# Designing a nanobody against thioredoxin

The target is a eukaryotic thioredoxin: MVVKELTSKTDFDHAIQADKLVVIDFYATWCGPCRMISPYLEELSSDATLNEKGVLFYKVDVDKLADVAQEVGITAMPTFICYRKGKKVEELVGASKDRLKHMIEKNA

The starting nanobody, numbered sequentially rather than by an antibody scheme: QVQLQESGGGLVQAGGSLRLSCAVSGIIFSEYAFYWYRQAPGKQRELVAIISISSLTFYADSAKGRFTISRDNTKNTVYLQMDNLKPEDTAVYYCNAQTEDDEYWGQGTQVTVSS

Predicted starting complex, target first:
């Protein structure tokens, strides 16, 4: 029901193992497009249909978890990655609200 | 007062290399992400490269494989190493510093690549 900040690699590795769709927002505080789309992702995290399907929402600050960002291969921001059972399902680079919603609904 | 002072531009033959520097004062250097932008005559300013607070690097497609952004926190300086230069790289190159709340620009340095 809220986009939760992941603050360690251990928490990241644990979060992506869920048997539900896990949506991770890779962002930076200095990234304008990241700030513009963040409220929309928060809105999606409160969507009743997505919550009923058990979709989990997280965010990662690439400067605080640089090792995770490097390991995942983040090349632009924002990047949204969907995981299920530790595997990448789909990735969206950029701050498109429509494409973000579509990706999450399609894989939920 | 905040100053971003670019240097290292000039005239270079196609296929050559240049290293741009951006000397920074008046801010806490380690708290900022830095950008290189460029602007050719009659064109919009475009992103070239970014280096994050944690030194992660990001590149525009036109720069990938040829340009390298770096930072030296002990010298408060950002660099852009430009290799295999092409005439289309001719532009004024600008250093830019950003946080969540602040943005500062340098004055720019001219890079001219002759064929």
């Amino acid at each position: 029901m809220v986009v939760k900040e992941l603050t360690s690699k251990t928490d990241f590795d644990h979060a992506i193992q869920a048997d539900k769709l896990v949506v991770i927002d890779f962002y930076a505080t200095w990234c304008g497009p990241c700030r513009m789309i963040s409220p929309y992702l928060e809105e999606l995290s409160s969507d009743a249909t997505l919550n009923e399907k058990g979709v989990l929402f997280y965010k990662v600050d690439v400067d605080k978890l640089a090792d995770v960002a490097q390991e995942v291969g983040i090349t632009a921001m924002p990047t949204f990655i969907c995981y299920r059972k530790g595997k990448k399902v789909e990735e969206l680079v950029g701050a498109s609200k429509d494409r973000l919603k579509h990706m999450i609904e399609k894989n939920a | 007062q905040v100053q971003l002072q670019e240097s290292g531009g000039g005239l270079v033959q196609a296929g050559g290399s240049l290293r741009l520097s951006c000397a920074v004062s008046g801010i806490i250097f380690s708290e900022y992400a830095f950008y290189w932008y460029r602007q050719a005559p009659g064109k919009q300013r475009e992103l070239v490269a970014i280096i994050s607070i944690s030194s992660l690097t990001f590149y525009a497609d036109s720069a990938k494989g040829r340009f390298t952004i770096s930072r030296d926190n002990t010298k408060n300086t950002v660099y852009l190493q430009m290799d295999n230069l092409k005439p289309e790289d001719t532009a004024v190159y600008y250093c830019n510093a950003q946080t969540e709340d602040d943005e500062y620009w340098g004055q720019g340095t001219q890079v001219t690549v002759s064929s």

All structures and changes in binding described here are computed predictions, not measurements.

## CDR3 and the residues facing target W30 and D63

Binder D101, in CDR3, has no lasting contact with the target. Is D101H a good or a bad idea for binding?

Result: A good idea; predicted affinity rises. H101 makes no lasting contact either, so the contacts do not explain the gain. This mutant becomes the parent, the best design so far and the basis for the next replacements.

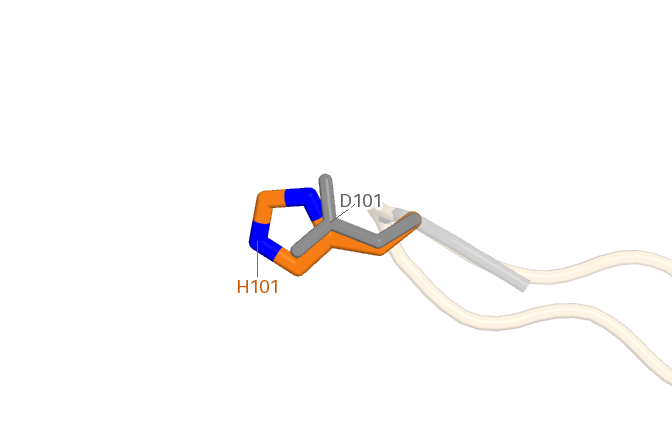
D101H is shown with no target residue near enough to draw; in close-ups the old side chain is gray, the new one orange and the target's residues blue. These views use one predicted model apiece and draw its polar contacts as dashes; the text counts only contacts that most of the models share.

Binder I53, in CDR2, rests against target W30 and hydrogen-bonds to target D63 through its backbone. Does I53Y reduce binding?

Result: Yes, predicted binding falls sharply. Y53 touches W30 and D63, but the hydrogen bond is gone. The larger ring may push the loop out of position.

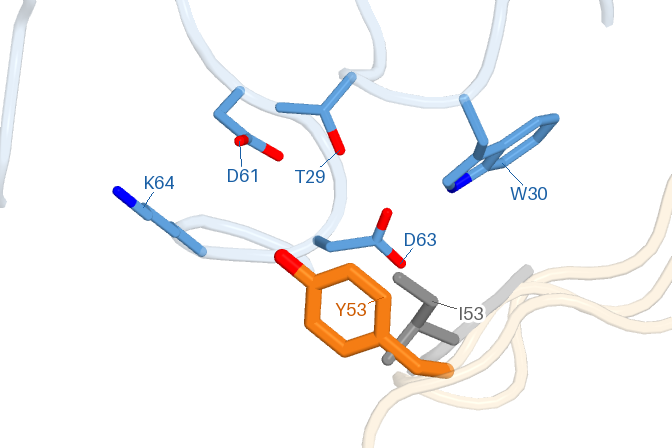
I53Y is shown with target T29, W30, D61, D63 and K64.

Binder Y35, in CDR1, lies against target W30. Should we worry that Y35W might wreck binding?

Result: Yes, binding is predicted to worsen greatly. The mutant cannot be placed reliably on the target, perhaps because a second tryptophan is too bulky for the space beside W30.

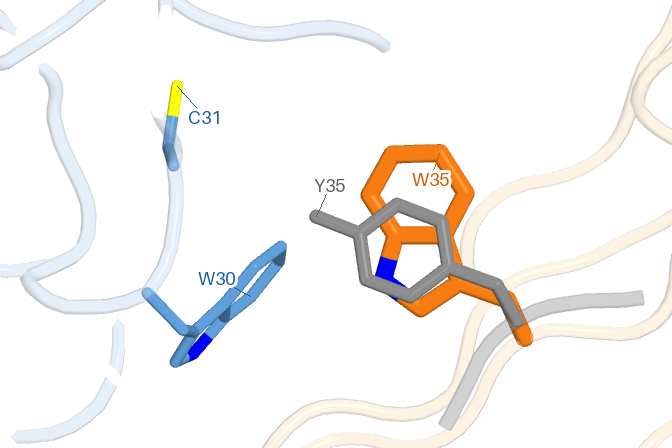
Y35W is shown with target W30 and C31.

Binder S54 hydrogen-bonds to target D63 through backbone and side chain, L56 touches target V62 and A66, and E100 touches target T29. Is S54R+L56Q+E100D a good or a bad idea?

Result: A bad idea; predicted binding drops steeply and no dependable arrangement emerges. Arginine could crowd D63, and glutamine suits a hydrophobic patch poorly, but the three effects cannot be separated.

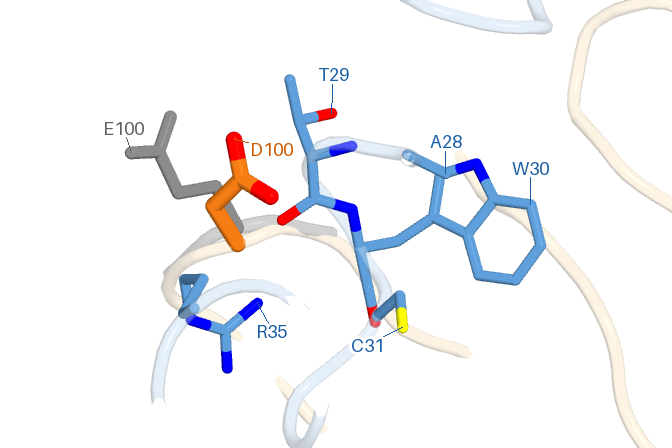
E100D, laid onto the parent's pose, is shown with target A28, T29, W30, C31 and R35.

Binder Y35 and CDR2 residue I50 both press against target W30. Does Y35H+I50Y reduce binding?

Result: Yes, by a large predicted margin, and the binding geometry becomes uncertain. A more polar ring at 35 and a bulkier residue at 50 could each disturb the pocket that holds W30.

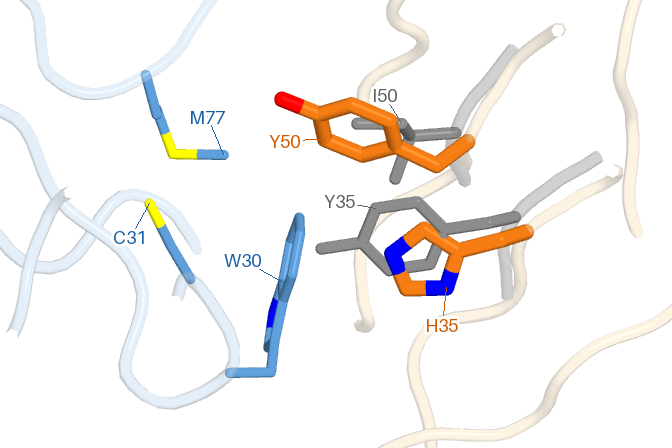
Y35H+I50Y is shown with target W30, C31 and M77.

Binder S52 and S54 both hydrogen-bond to target D63, and S52 also touches target W30. Is S52Q+S54A cause for worry?

Result: Yes, binding is predicted to be much weaker, with no trustworthy model of the complex. Both hydroxyls that served D63 are removed, and glutamine may be too long to fit between D63 and W30.

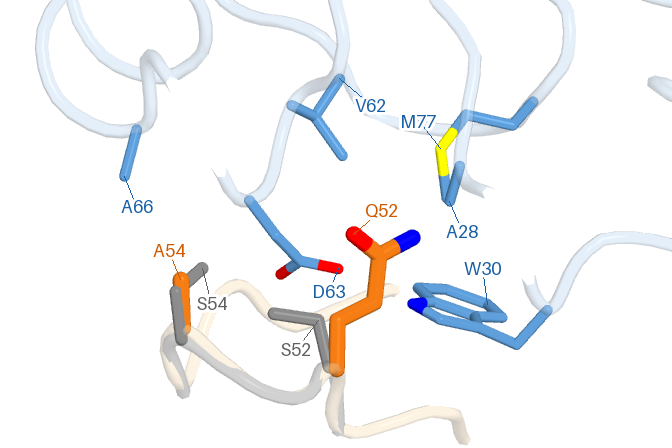
S52Q+S54A, laid onto the parent's pose, is shown with target A28, W30, V62, D63, A66 and M77.

## The loop and helix edges of the site

Binder T57, in CDR2, has no regular target partner, while T99, in CDR3, grazes target W30 and R35. Is T57Q+T99D a good or a bad idea?

Result: A good idea; predicted affinity increases, and this mutant becomes the parent. Q57 stays clear of the target, and D99 brushes T29, W30 and R35. Attraction between the aspartate and R35 is possible, but these faint contacts establish no cause, and neither replacement can take the credit alone.

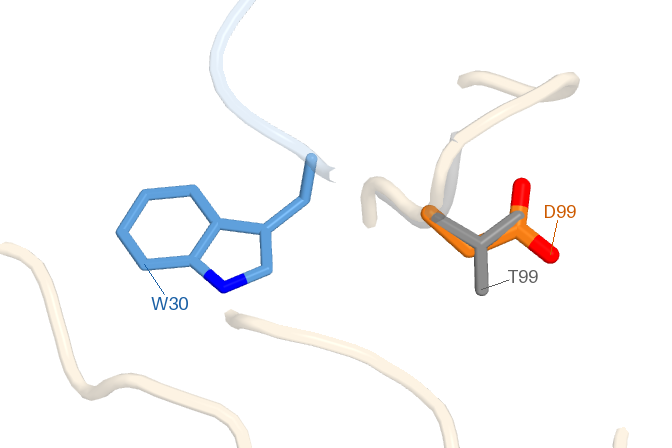
T99D is shown with target W30.

Binder D99 only skims target T29, W30 and R35. Does D99F reduce binding?

Result: Yes, the predicted loss is large. F99 finds no stable partner, and neighboring binder E100 loses its contact with T29. The bulky ring may shift CDR3, which would explain why a position with so little contact matters.

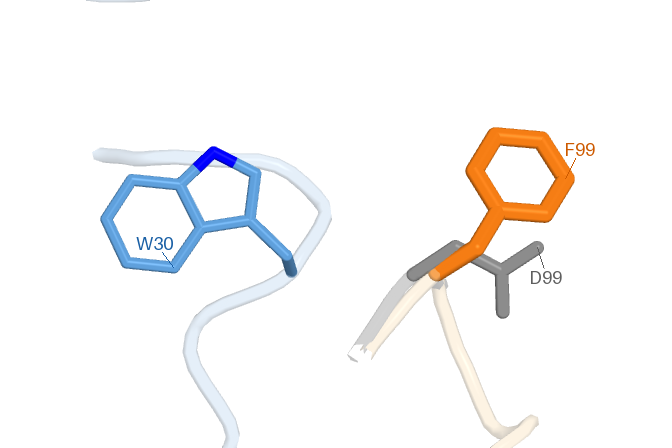
D99F is shown with target W30.

Binder Y35 sits against target W30, and S54 hydrogen-bonds to target D63. Should we worry about Y35K+S54D?

Result: Yes, predicted binding deteriorates badly, and the nanobody's placement is unresolved. The pair puts a charge into a hydrophobic pocket and an acid beside the acidic D63; either could be responsible.

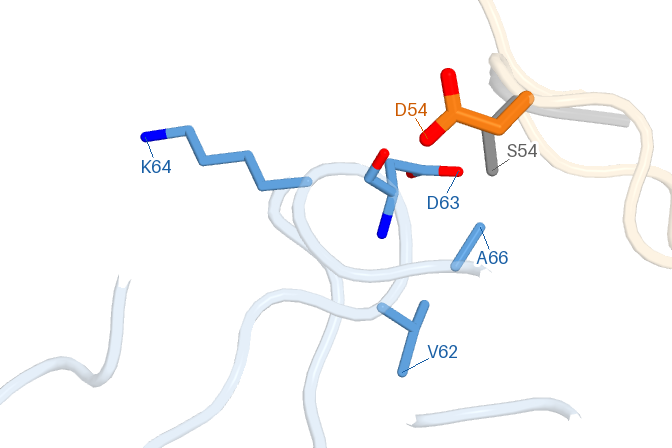
S54D, laid onto the parent's pose, is shown with target V62, D63, K64 and A66.

Binder L56 spans target V62, in a loop, and A66 and Q70, in a helix. Is L56I a good or a bad idea?

Result: A bad idea; predicted binding drops a long way. I56 keeps only the contact with A66. Isoleucine matches leucine in size but branches closer to the backbone, so this patch appears to need the right shape as well as hydrophobicity.

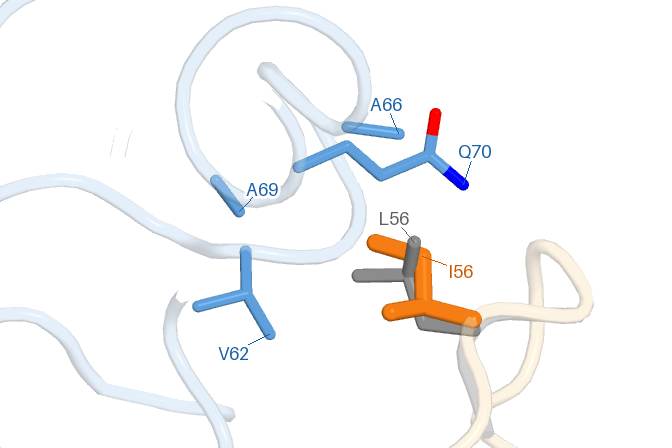
L56I is shown with target V62, A66, A69 and Q70.

Binder Y35 meets target W30, D99 lightly touches target T29, W30 and R35, and E100 rests on T29. Does Y35K+D99L+E100Y reduce binding?

Result: Yes, it is predicted to reduce it heavily, despite some new contacts. Y100 lies against T29, forms a backbone-to-backbone hydrogen bond with it and makes another backbone hydrogen bond to R35, while binder Q98 settles against W30. However, K35 only grazes W30, and L99 only grazes T29. The lysine's charge near W30 may outweigh the gains, though it is never tested alone.

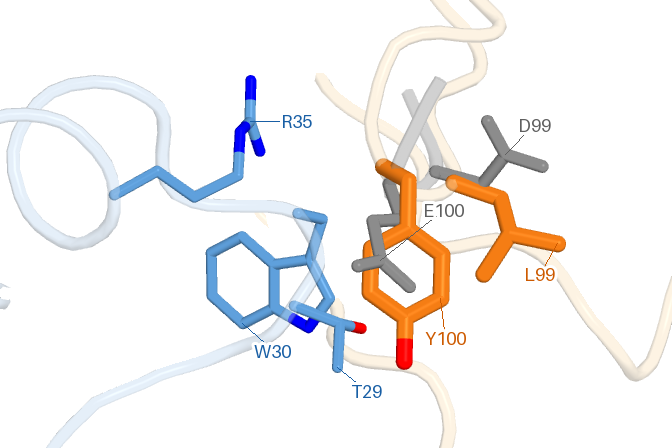
D99L and E100Y are shown with target T29, W30 and R35.

## Packing around target W30 and M77

Binder A33, in CDR1, touches target W30; F58, in CDR2, covers target I74, T75 and M77; and E100 touches target T29. Might A33S+F58L+E100D wreck binding?

Result: Yes, binding is predicted to suffer greatly, and no convincing complex forms. Leucine probably covers less of the target loop than phenylalanine, but the added hydroxyl at 33 or the shorter acid at 100 may also contribute.

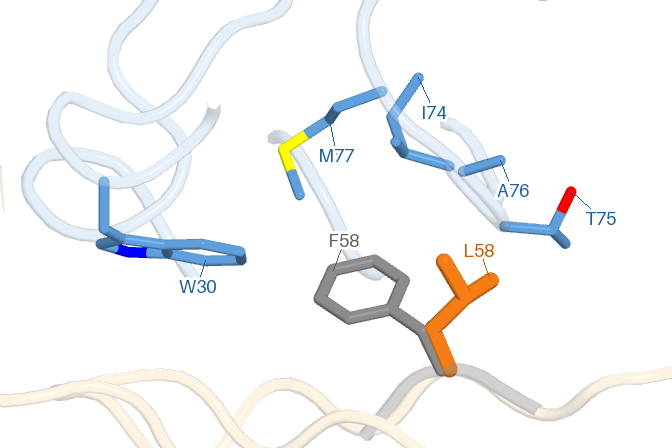
F58L, laid onto the parent's pose, is shown with target W30, I74, T75, A76 and M77.

Binder A33 meets target W30 with only a methyl group. Is A33L a good or a bad idea?

Result: A bad idea; predicted affinity plunges and the nanobody's position becomes unreliable. Leucine probably fills space that W30 itself needs.

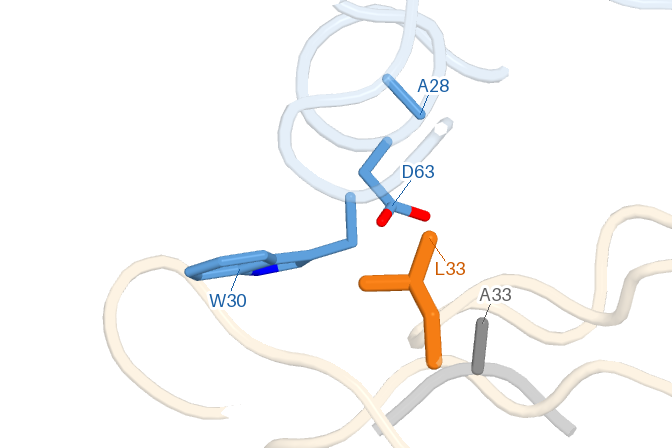
A33L is shown with target A28, W30 and D63.

Binder Y35 lies against target W30, Q98 in CDR3 just reaches it, and D99 brushes target T29, W30 and R35. Does Y35I+Q98I+D99T reduce binding?

Result: No, it is predicted to increase it, and this mutant becomes the parent. I98 sits firmly against W30, I35 has no persistent target contact, and the restored T99 grazes W30. Hydrophobic packing from CDR3 plausibly explains the gain, although the three replacements arrive together. Evidently the model can do without both Y35 and D99 in this combination.

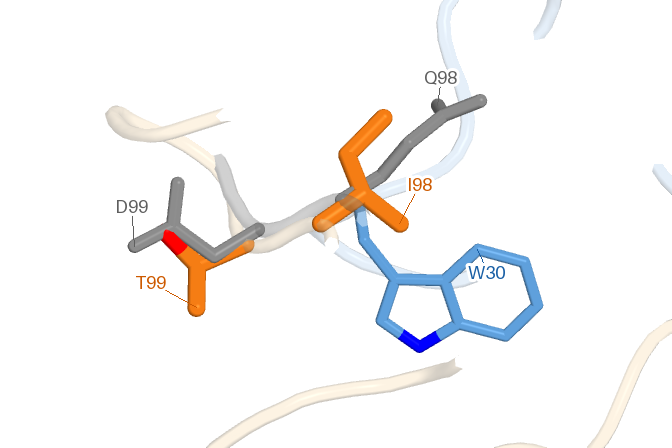
Q98I and D99T are shown with target W30.

Binder Y32, in CDR1, makes no consistent target contact, and I98 presses against target W30. Should we worry about Y32W+I98Q?

Result: Yes, binding is predicted to worsen. W32 gains no partner, and Q98 only skims target W30 and G32. Looser packing against W30 is the likely reason, though an indirect effect of W32 remains possible.

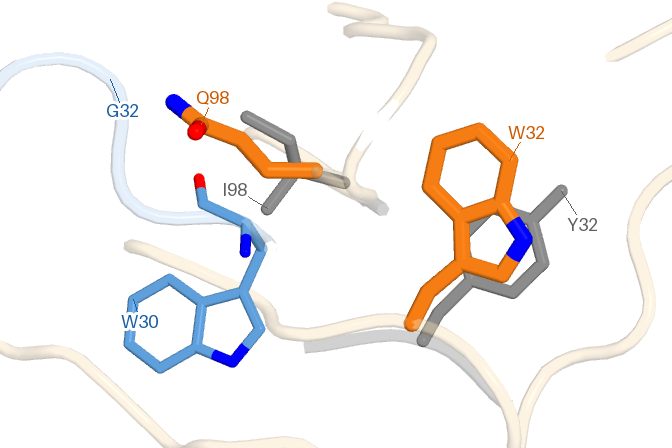
Y32W+I98Q is shown with target W30 and G32.

Binder Q57 stays off the target, while I98 leans on target W30. Is Q57T+I98Q, which restores two starting residues, a good or a bad idea?

Result: A bad idea; predicted binding drops sharply. T57 makes no lasting contact, and Q98 again hardly reaches W30. Both mutants that give up I98 fare worse, which supports its value. The larger loss here hints that Q57 helps too, for reasons the contacts do not reveal.

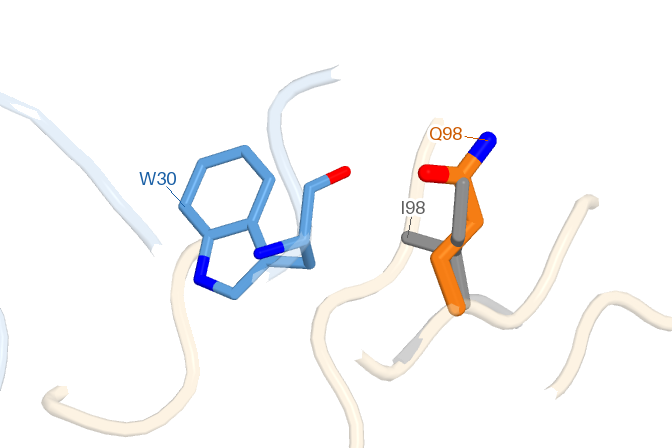
I98Q is shown with target W30.

## CDR2 and target D63

Binder I35 and S55 have no regular target partners, while S54 makes two hydrogen bonds to target D63. Does I35Y+S54A+S55G reduce binding?

Result: No, predicted binding holds about level, and the parent is kept. Y35 regains contact with target W30, and G55 makes none. A54 loses the side-chain hydrogen bond but still touches D63 and bonds to it through the backbone, which may be enough.

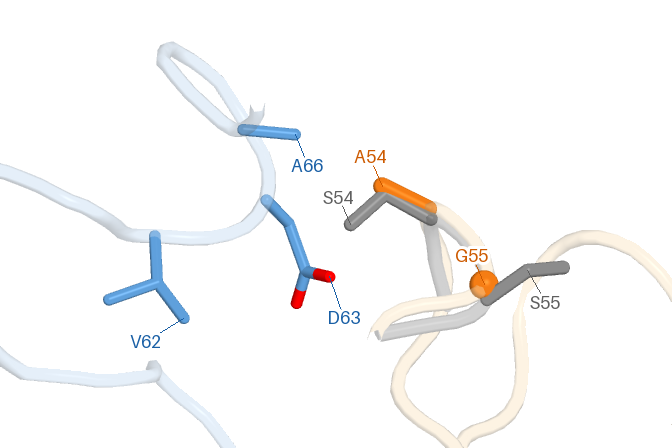
S54A and S55G are shown with target V62, D63 and A66.

Binder I35 is out of regular contact, and S54 bonds to target D63 through both backbone and hydroxyl. Is I35Y+S54A, with S55 retained, cause for worry?

Result: No, it seems to leave predicted binding alone, and the parent stays. Y35 again meets target W30, and A54 keeps its backbone bond to D63, so S55G apparently makes little difference. The hydroxyl at 54 may be dispensable, or Y35 may offset its loss. This also casts suspicion on S52Q in the earlier S52Q+S54A mutant, though that had a different parent.

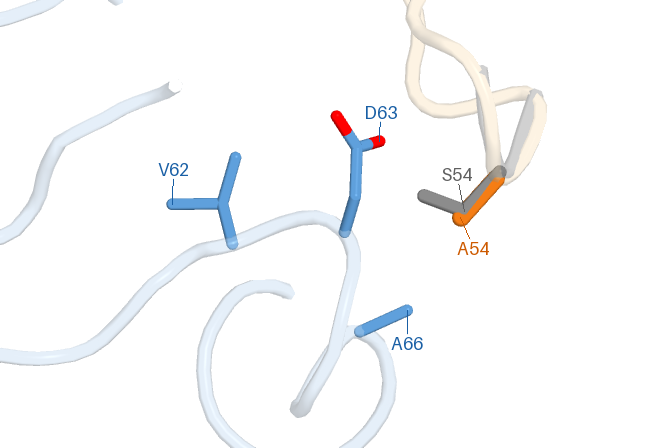
S54A is shown with target V62, D63 and A66.

Binder S52 touches target W30, both S52 and S54 hydrogen-bond to target D63, and L56 covers target V62, A66 and Q70. Is S52F+S54K+L56V a good or a bad idea?

Result: A bad idea; predicted binding falls steeply, with no credible placement on the target. Two large residues probably crowd D63, and valine may fall short across the patch that leucine covers. Their separate effects are unknown.

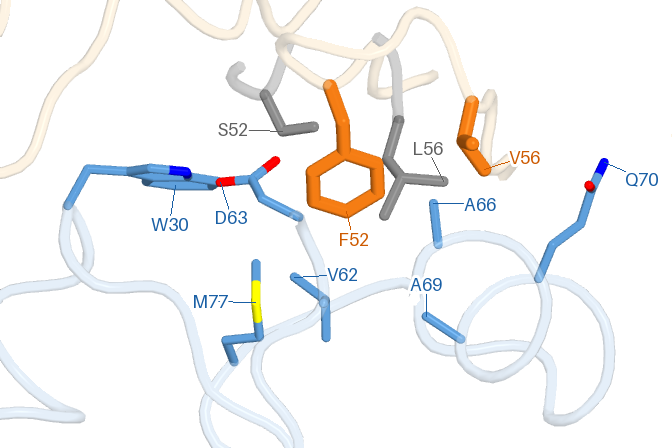
S52F and L56V are shown with target W30, V62, D63, A66, A69, Q70 and M77.

## What the target wants from a binder

The best design comes from the Y35I+Q98I+D99T mutant and differs from the start by Y35I+T57Q+Q98I+D101H. Its interface is modelled with confidence, and it is predicted to bind far better than the starting nanobody.

Its sequence is: QVQLQESGGGLVQAGGSLRLSCAVSGIIFSEYAFIWYRQAPGKQRELVAIISISSLQFYADSAKGRFTISRDNTKNTVYLQMDNLKPEDTAVYYCNAITEHDEYWGQGTQVTVSS

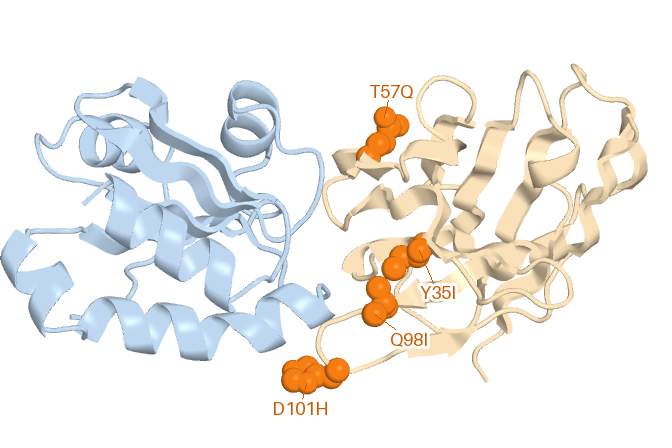
The whole final complex is shown with the target pale blue, the binder pale orange and the side chains that differ from the start as orange spheres.

The predictions favor a close-fitting, largely hydrophobic pocket for target W30, built from binder A33, I50, S52, I53 and I98. They favor a small residue at 33 and isoleucine over glutamine at 98. Position 35 accepts isoleucine or tyrosine in the combinations tried, whereas tryptophan and every mutant with lysine or histidine there fare poorly.

For target D63, they favor a compact CDR2 that offers hydrogen bonds from the S52 side chain and the backbone at 53 and 54. Serine suits position 54, and alanine is tolerated alongside I35Y. Binder L56 fits target V62, A66 and Q70, aromatic F58 covers target I74, T75 and M77, and E100 rests on target T29, although replacements at 58 and 100 are only tested in combination. Binder Q57 and H101 are retained without any direct contact to explain their value.

The predictions argue against extra bulk at binder positions 33, 53 and 99 and against isoleucine at 56. With less certainty, they also disfavor enlarging 50 or 52 and placing a charge at 35 or 54.